Nanobody substitutions against a y4mF family transcriptional regulator from unclassified Variovorax

Target sequence: MGRMNVNDAAAQARESEEFEASLLQDPEVRFGFDNYEMLKQIGAFLREMRKEGALSQEGLEAASGIGQAEISRLETGEMERGPSLLTLVRLAHAAGKRLVLGLEDLEGQTSEPRRVISL

Starting nanobody, numbered sequentially along the chain: QVQLVESGGGLVQAGGSLRLSCAVSGRTFDIFAVGWFRQAPGKEREFVAGIVVGNGKTYVADSAKGRFTISRDNAKNSVYLQMDSLKPEDTALYYCAALALDPSSGYGTVKRAYYWGQGTQVTVSS

Here is the predicted structure of the unmutated complex.
């Protein structure tokens, strides 16, 4: 049956770094990974938003008009392109939430976002 | 879930060849890259070769360059390691592994995840 993972956290981190360093030093691969990561982050965000609203995917479909299958793909990041901003706003409103967009400098320290709008 | 099953290991004479297969099943869309690692007795596991699923770019560790080739068959959801000109020092348990990002608790929080196979033994006799 399944085997216990014998690697500790430090060993697994080092193996991850070697794997990623070998693949991600190529700029085209890095760009692809960054996009992949962003889609997964958006998916996790949407899933938590839905759960905070105490909605099933079917319930979110009923409230938003966006198909359950599409909601599932968005939440897992299984898509070639990210959702439109309008789609995000519709999902948020259906879950009783308001999206807020803010900007911060890429090279600055983490702080409160500036130039904030509420959607 | 992603599952990885290796096959193709065995006993081979030095200078010979083997082809390892890694069958990938489950939520394969979640996978960014697949790699091969090996672990000889008493040594740490080391990277051998990797392939990016989306664009097919490959990398091979210096110890295996010119001798090992990694490839992918999309139709069979399989990744292969062709090992040529084998040496006794290539003797090891070979694992395939997948790099993925899994959603986790928290807004926008994802974690890097590695899925590992159980390994297939390669033994190269002198």
């Amino acid at each position: 049956m399944g085997r216990m993972n014998v690697n500790d956290a430090a060993a697994q981190a080092r193996e991850s770094e070697e794997f990623e360093a070998s693949l991600l030093q190529d700029p085209e691969v890095r760009f692809g990974f960054d996009n992949y990561e962003m889609l997964k982050q958006i998916g996790a965000f949407l899933r938590e938003m839905r759960k905070e609203g105490a909605l099933s995917q079917e319930g979110l479909e009923a409230a938003s008009g966006i198909g359950q299958a599409e909601i599932s793909r968005l939440e897992t990041g299984e898509m070639e392109r990210g959702p439109s901003l309008l789609t995000l706003v519709r999902l948020a409103h259906a879950a009783g939430k308001r999206l807020v967009l803010g900007l911060e400098d890429l090279e600055g320290q983490t702080s409160e976002p500036r130039r904030v709008i509420s959607l | 879930q992603v599952q990885l099953v290796e096959s193709g290991g065995g006993l081979v004479q030095a200078g010979g060849s083997l082809r390892l297969s890694c069958a990938v099943s489950g939520r394969t869309f979640d996978i960014f890259a697949v790699g091969w690692f090996r672990q000889a007795p008493g040594k740490e596991r080391e990277f051998v070769a990797g392939i990016v699923v989306g664009n097919g770019k490959t990398y091979v560790a210096d110890s295996a360059k010119g001798r090992f080739t990694i490839s992918r068959d999309n139709a069979k959801n399989s990744v292969y390691l062709q090992m040529d000109s084998l040496k006794p020092e290539d003797t090891a348990l070979y694992y395939c592994a997948a790099l993925a990002l899994d959603p986790s608790s928290g807004y926008g929080t994802v974690k890097r995840a590695y899925y590992w196979g159980q390994g297939t033994q390669v033994t190269v006799s002198s």

Every structure and every effect on binding described here comes from computer prediction, and none has been measured.

1. Y59W changes a binder CDR2 tyrosine that rests against target S22. For this variant, we'd expect stronger binding than for the starting design, our first reference. The tryptophan lies against target L23 instead, and its larger ring probably covers that hydrophobic side chain better. Y59W is carried forward.

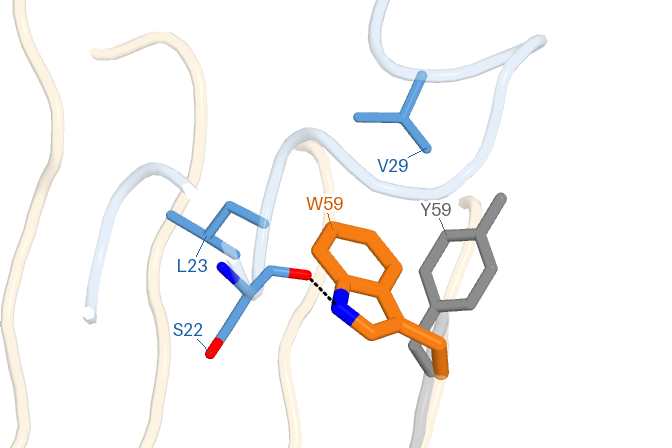
Y59W near target S22, L23 and V29, with the earlier binder overlaid on the new pose; close-ups show the old side chain gray, the new one orange and target residues blue. Here and below, any dashes link polar atoms that lie close in one sampled model; the text follows the consensus of the predictions, so the two can differ.

2. L101I alters a CDR3 leucine that touches target F33, Y36, E37 and K40. The substitution is expected to raise affinity. Isoleucine keeps the same partners, while binder F37 gains contact with target S22, binder F47 reaches target L23, and binder W59 hydrogen-bonds to the L23 backbone. The different branching may let the whole binding face settle more closely. L101I joins the reference.

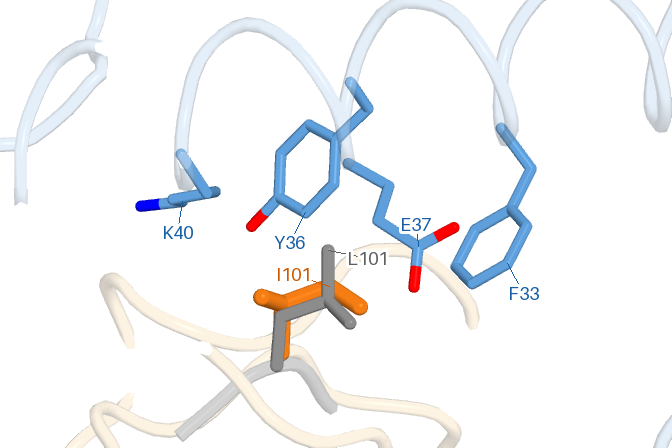
L101I with target F33, Y36, E37 and K40.

3. A33F enlarges a CDR1 alanine that sits against target L23. The model indicates severely impaired binding. The new ring touches target F19 as well as L23, and other contacts rearrange: binder F37, F47 and K57 lose their packing on target S22, L23 and V29, respectively. The bulk probably displaces these neighbors, at a cost that the added contacts cannot repay. Alanine stays.

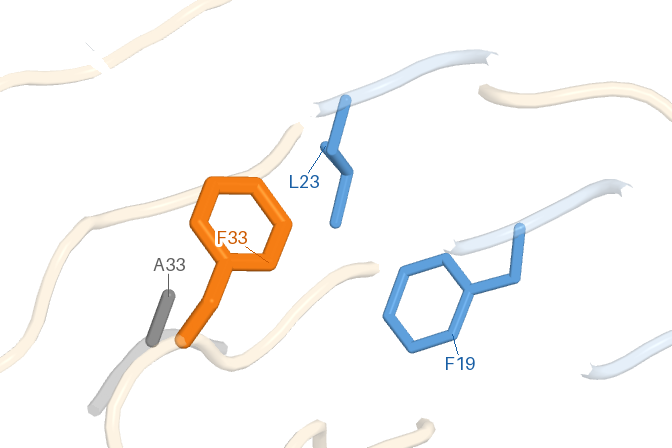
Binder A33F beside target F19 and L23.

4. K57H replaces a CDR2 lysine that forms salt bridges with target D26 and E28 and lies against V29. Computationally, this variant binds much less favorably than the reference. Histidine keeps only the V29 contact, and binder W59 and Y107 lose their hydrogen bonds to the target backbone. Shorter and mostly neutral, histidine is likely a poor partner for this acidic patch, so lysine is kept.

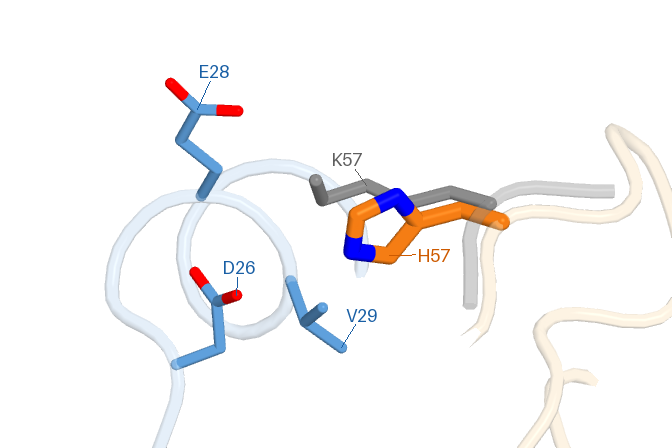
K57H with target D26, E28 and V29.

5. Y107F removes the hydroxyl from a CDR3 tyrosine that contacts target F45, E48 and E52 and hydrogen-bonds to the M49 backbone. Once it is introduced, the nanobody is predicted to be neither a tighter nor a weaker binder. Phenylalanine touches all four residues without the hydrogen bond, suggesting that the bond adds little. The reference keeps tyrosine.

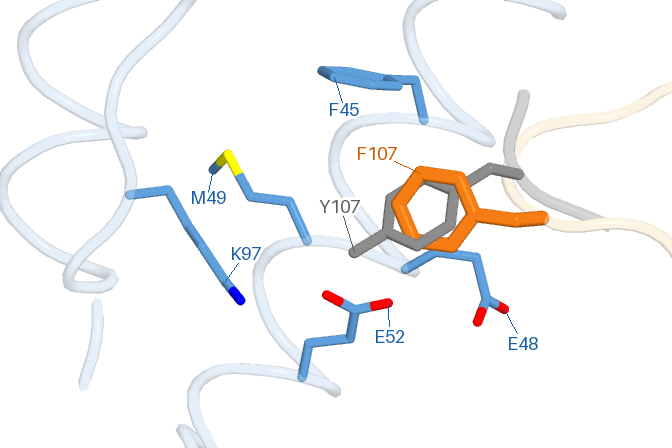
Y107F among target F45, E48, M49, E52 and K97.

6. V110D puts a negative charge in place of a CDR3 valine nestled against target K40 and Q41. We'd expect this variant to bind far more weakly than the reference. The model cannot place it confidently, so any explanation is tentative. A nearby lysine might seem inviting, but aspartate gives up nonpolar packing, is costly to remove from water and may be repelled by target E37. Valine remains.

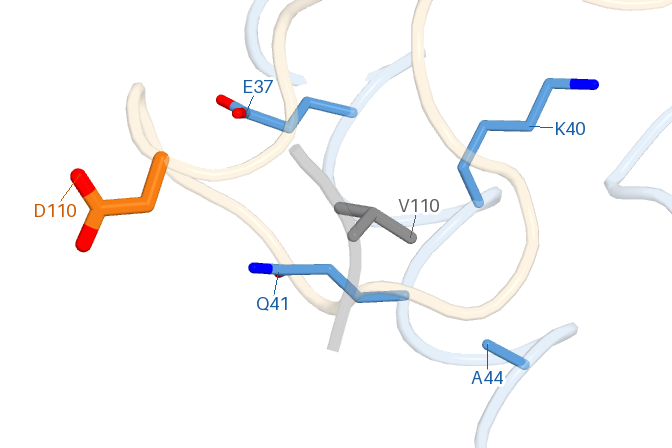
V110D overlaid on the reference pose, near target E37, K40, Q41 and A44.

7. Y114H exchanges a CDR3 tyrosine that touches target S16 and F19 and hydrogen-bonds to E20. This substitution is expected to increase affinity. Histidine preserves those interactions and also packs against E20. Binder L99 now reaches target E20 and binder W59 reaches D26, although binder F29 and Y107 each lose a hydrogen bond. A compact polar ring seems to fit here more closely, and Y114H enters the reference.

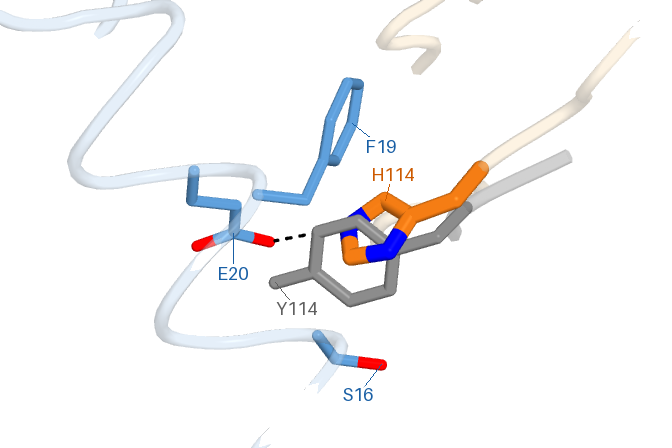
Y114H with target S16, F19 and E20.

8. H114R replaces that histidine, with its contacts to target S16, F19 and E20, by arginine. The prediction is greatly impaired binding. Arginine still touches S16 and F19 and makes a salt bridge with E20, but it no longer packs on E20, and binder W59 loses its hydrogen bond to target L23. Shape apparently matters more here than charge pairing. Histidine is retained.

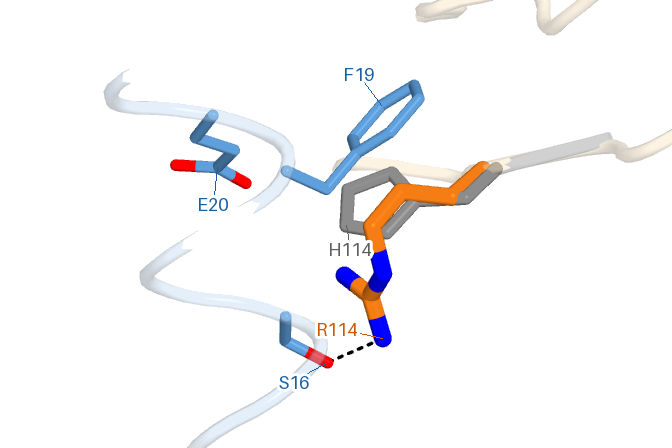
H114R with target S16, F19 and E20.

9. G106P alters a CDR3 glycine that only grazes target A44 and E48. In the model, the variant binds much less favorably than the reference. Proline makes no consistent target contact, binder Y107 leaves target F45 and E48, and binder F37 leaves S22. The loop may need a backbone shape that glycine adopts easily and proline cannot. Glycine stays.

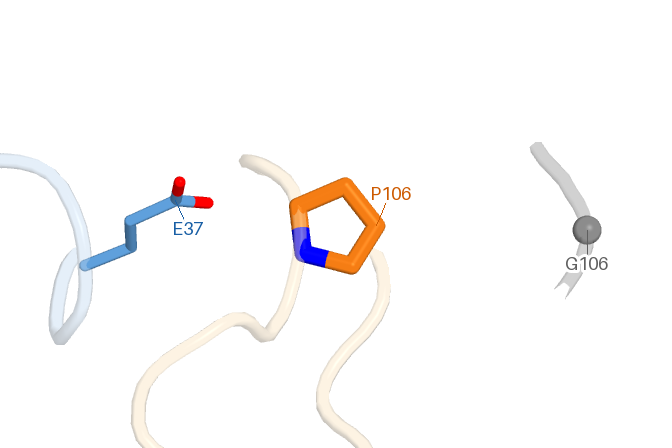
G106P and target E37, with the earlier binder overlaid on the new pose.

10. Y107N removes the whole ring from the binder tyrosine, which in the current reference lies against target F45, E48, M49 and E52 and hydrogen-bonds to E52. With this substitution, predicted binding is about unchanged. Asparagine merely brushes E48, while the backbone of binder G108 gains a hydrogen bond to target Q41. That bond may compensate, but together with Y107F the result suggests that the tyrosine matters less than its contacts imply. The reference is unchanged.

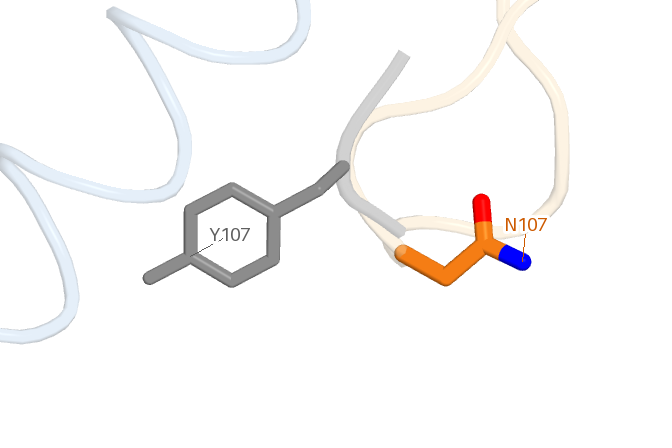
Y107N with the earlier binder overlaid on the new pose and no target residue near enough to draw.

11. L99W enlarges a CDR3 leucine surrounded by target F19, E20, L23, L24 and F33. For this variant, we'd expect binding to be far weaker than the reference's. No reliable bound arrangement emerges. Leucine probably fills this largely hydrophobic pocket already, leaving no room for tryptophan, and it is kept.

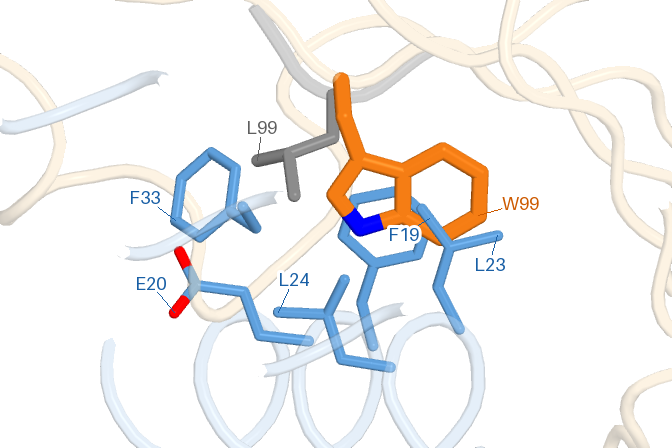
L99W overlaid on the reference pose, among target F19, E20, L23, L24 and F33.

12. F32M swaps out a CDR1 phenylalanine lying against target V29, G32, F33 and Y36. The substitution is expected to lower affinity sharply, and the model is unsure where the binder sits. A flat ring plausibly suits the opening left by the target's glycine and the aromatics beside it better than flexible methionine does. Phenylalanine remains.

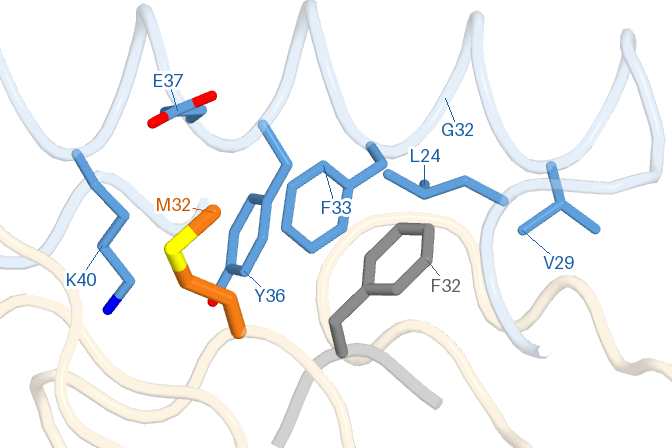
Binder F32M with target L24, V29, G32, F33, Y36, E37 and K40.

13. R112I replaces a CDR3 arginine that forms salt bridges with target E20 and E37 and touches F33. The model points to severely impaired binding, with no trustworthy pose. Isoleucine cannot pair with either glutamate, and would likely leave their charges unpartnered at the interface. Arginine is retained.

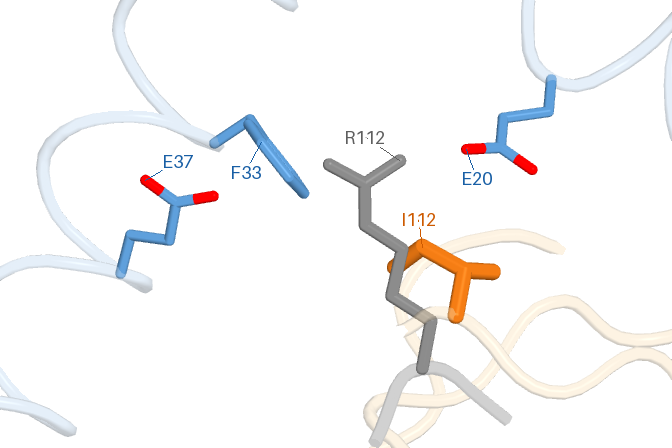
R112I with target E20, F33 and E37.

14. G35S adds a small side chain to a CDR1 glycine in slight contact with target L23. Computationally, the variant binds far less favorably than the reference, and its placement is uncertain. Such a slight contact explains little, but serine may crowd target F19 and L23 or disturb the nanobody's own packing. Glycine is kept.

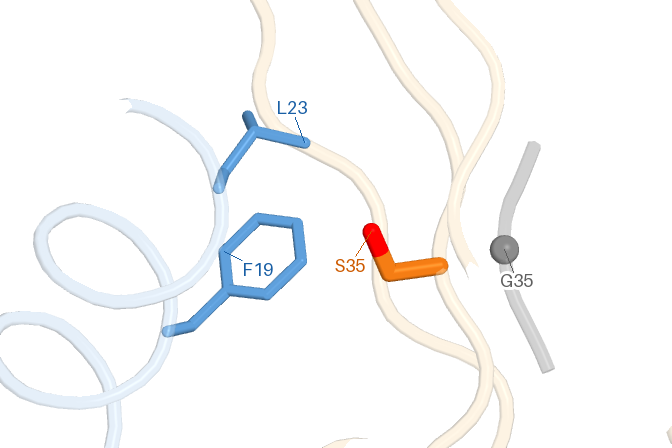
G35S near target F19 and L23.

15. W59Y restores the starting tyrosine, replacing a tryptophan that now touches target L23, D26 and V29 and hydrogen-bonds to the L23 backbone. Once it is introduced, the nanobody is predicted to be a much weaker binder, without a confident pose. The direction agrees with variant 1, and the larger drop hints that the interface with binder I101 and H114 depends more on tryptophan's broad ring and its NH. Tryptophan stays.

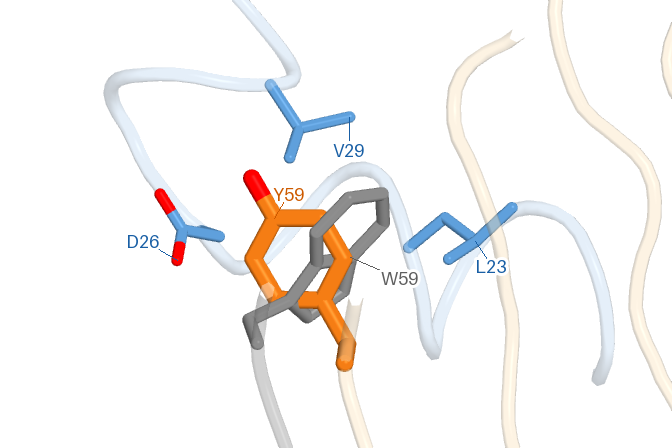
W59Y with target L23, D26 and V29.

16. I101Y places an aromatic ring where the binder's isoleucine meets target F33, Y36, E37 and K40. We'd expect much weaker binding than for the reference, and the model finds no convincing placement. Since both leucine and isoleucine are accommodated, tyrosine is probably too large for this site. Isoleucine is retained.

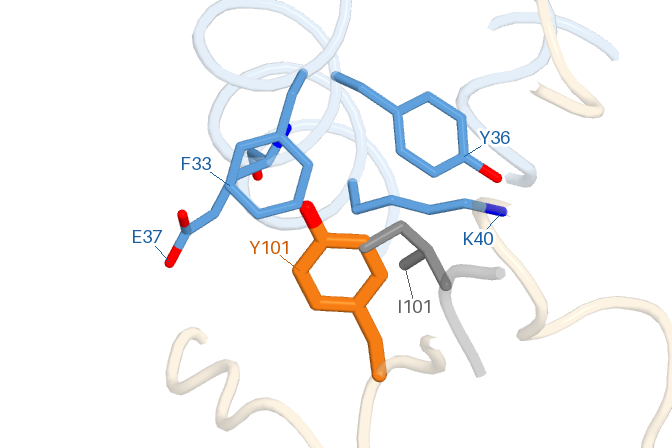
I101Y among target F33, Y36, E37 and K40.

17. G106D gives an acidic side chain to the binder glycine that skims target A44 and E48. It is expected to reduce affinity greatly. Aspartate finds no stable partner. Binder F37 and F47 lose contacts with target S22, L23 and Q25, although binder A33 reaches L23 and K57 pairs with D26. Repulsion from E48 is possible, but the similar result with proline suggests that the loop needs glycine itself. The substitution is not adopted.

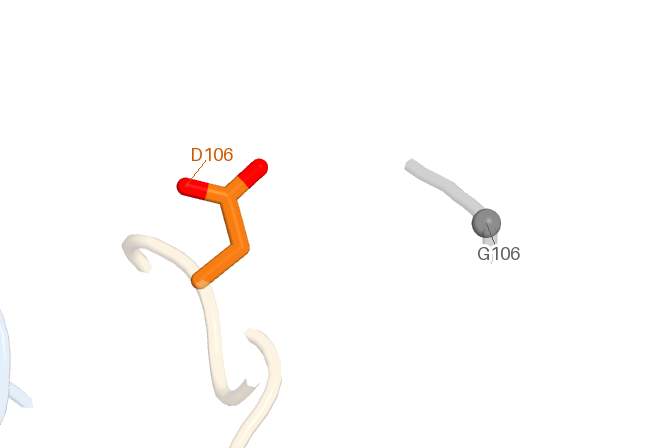
G106D with the earlier binder overlaid on the new pose and no target residue near enough to draw.

The best design carries Y59W, L101I and Y114H. It is predicted to bind far better than the starting nanobody, with a confidently modelled interface.

Final sequence: QVQLVESGGGLVQAGGSLRLSCAVSGRTFDIFAVGWFRQAPGKEREFVAGIVVGNGKTWVADSAKGRFTISRDNAKNSVYLQMDSLKPEDTALYYCAALAIDPSSGYGTVKRAHYWGQGTQVTVSS

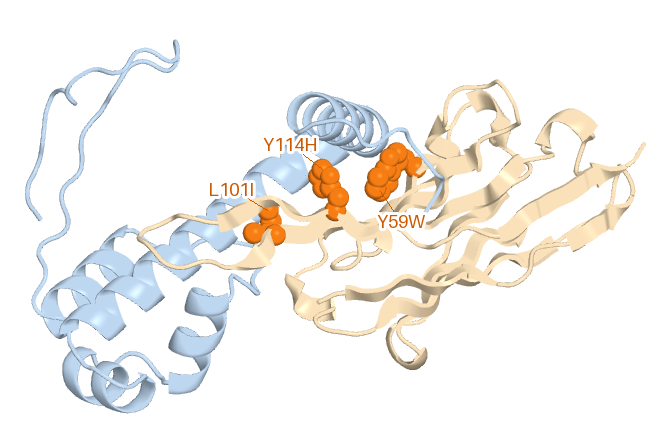
The final complex, with the target pale blue, the binder pale orange and the side chains that differ from the start as orange spheres.

The predictions favor a binder that closely covers the target's hydrophobic surface around F19, L23, V29, F33 and Y36. On the binder, that means aromatic rings at F32 and W59, medium aliphatic side chains at L99 and I101, and valine at 110 against target K40 and Q41. Binder framework residues F37 and F47 also contribute contacts, though they were not varied.

The target's acidic residues appear to want specific binder partners: K57 near D26 and E28, R112 between E20 and E37, and the compact ring of H114 against E20. Binder position 107 is permissive, accepting tyrosine, phenylalanine or asparagine with similar predicted binding.

The predictions argue against adding bulk at binder positions 33, 99 and 101, replacing the glycines at 35 and 106, removing the positive charges at 57 and 112, or introducing aspartate at 110 or arginine at 114.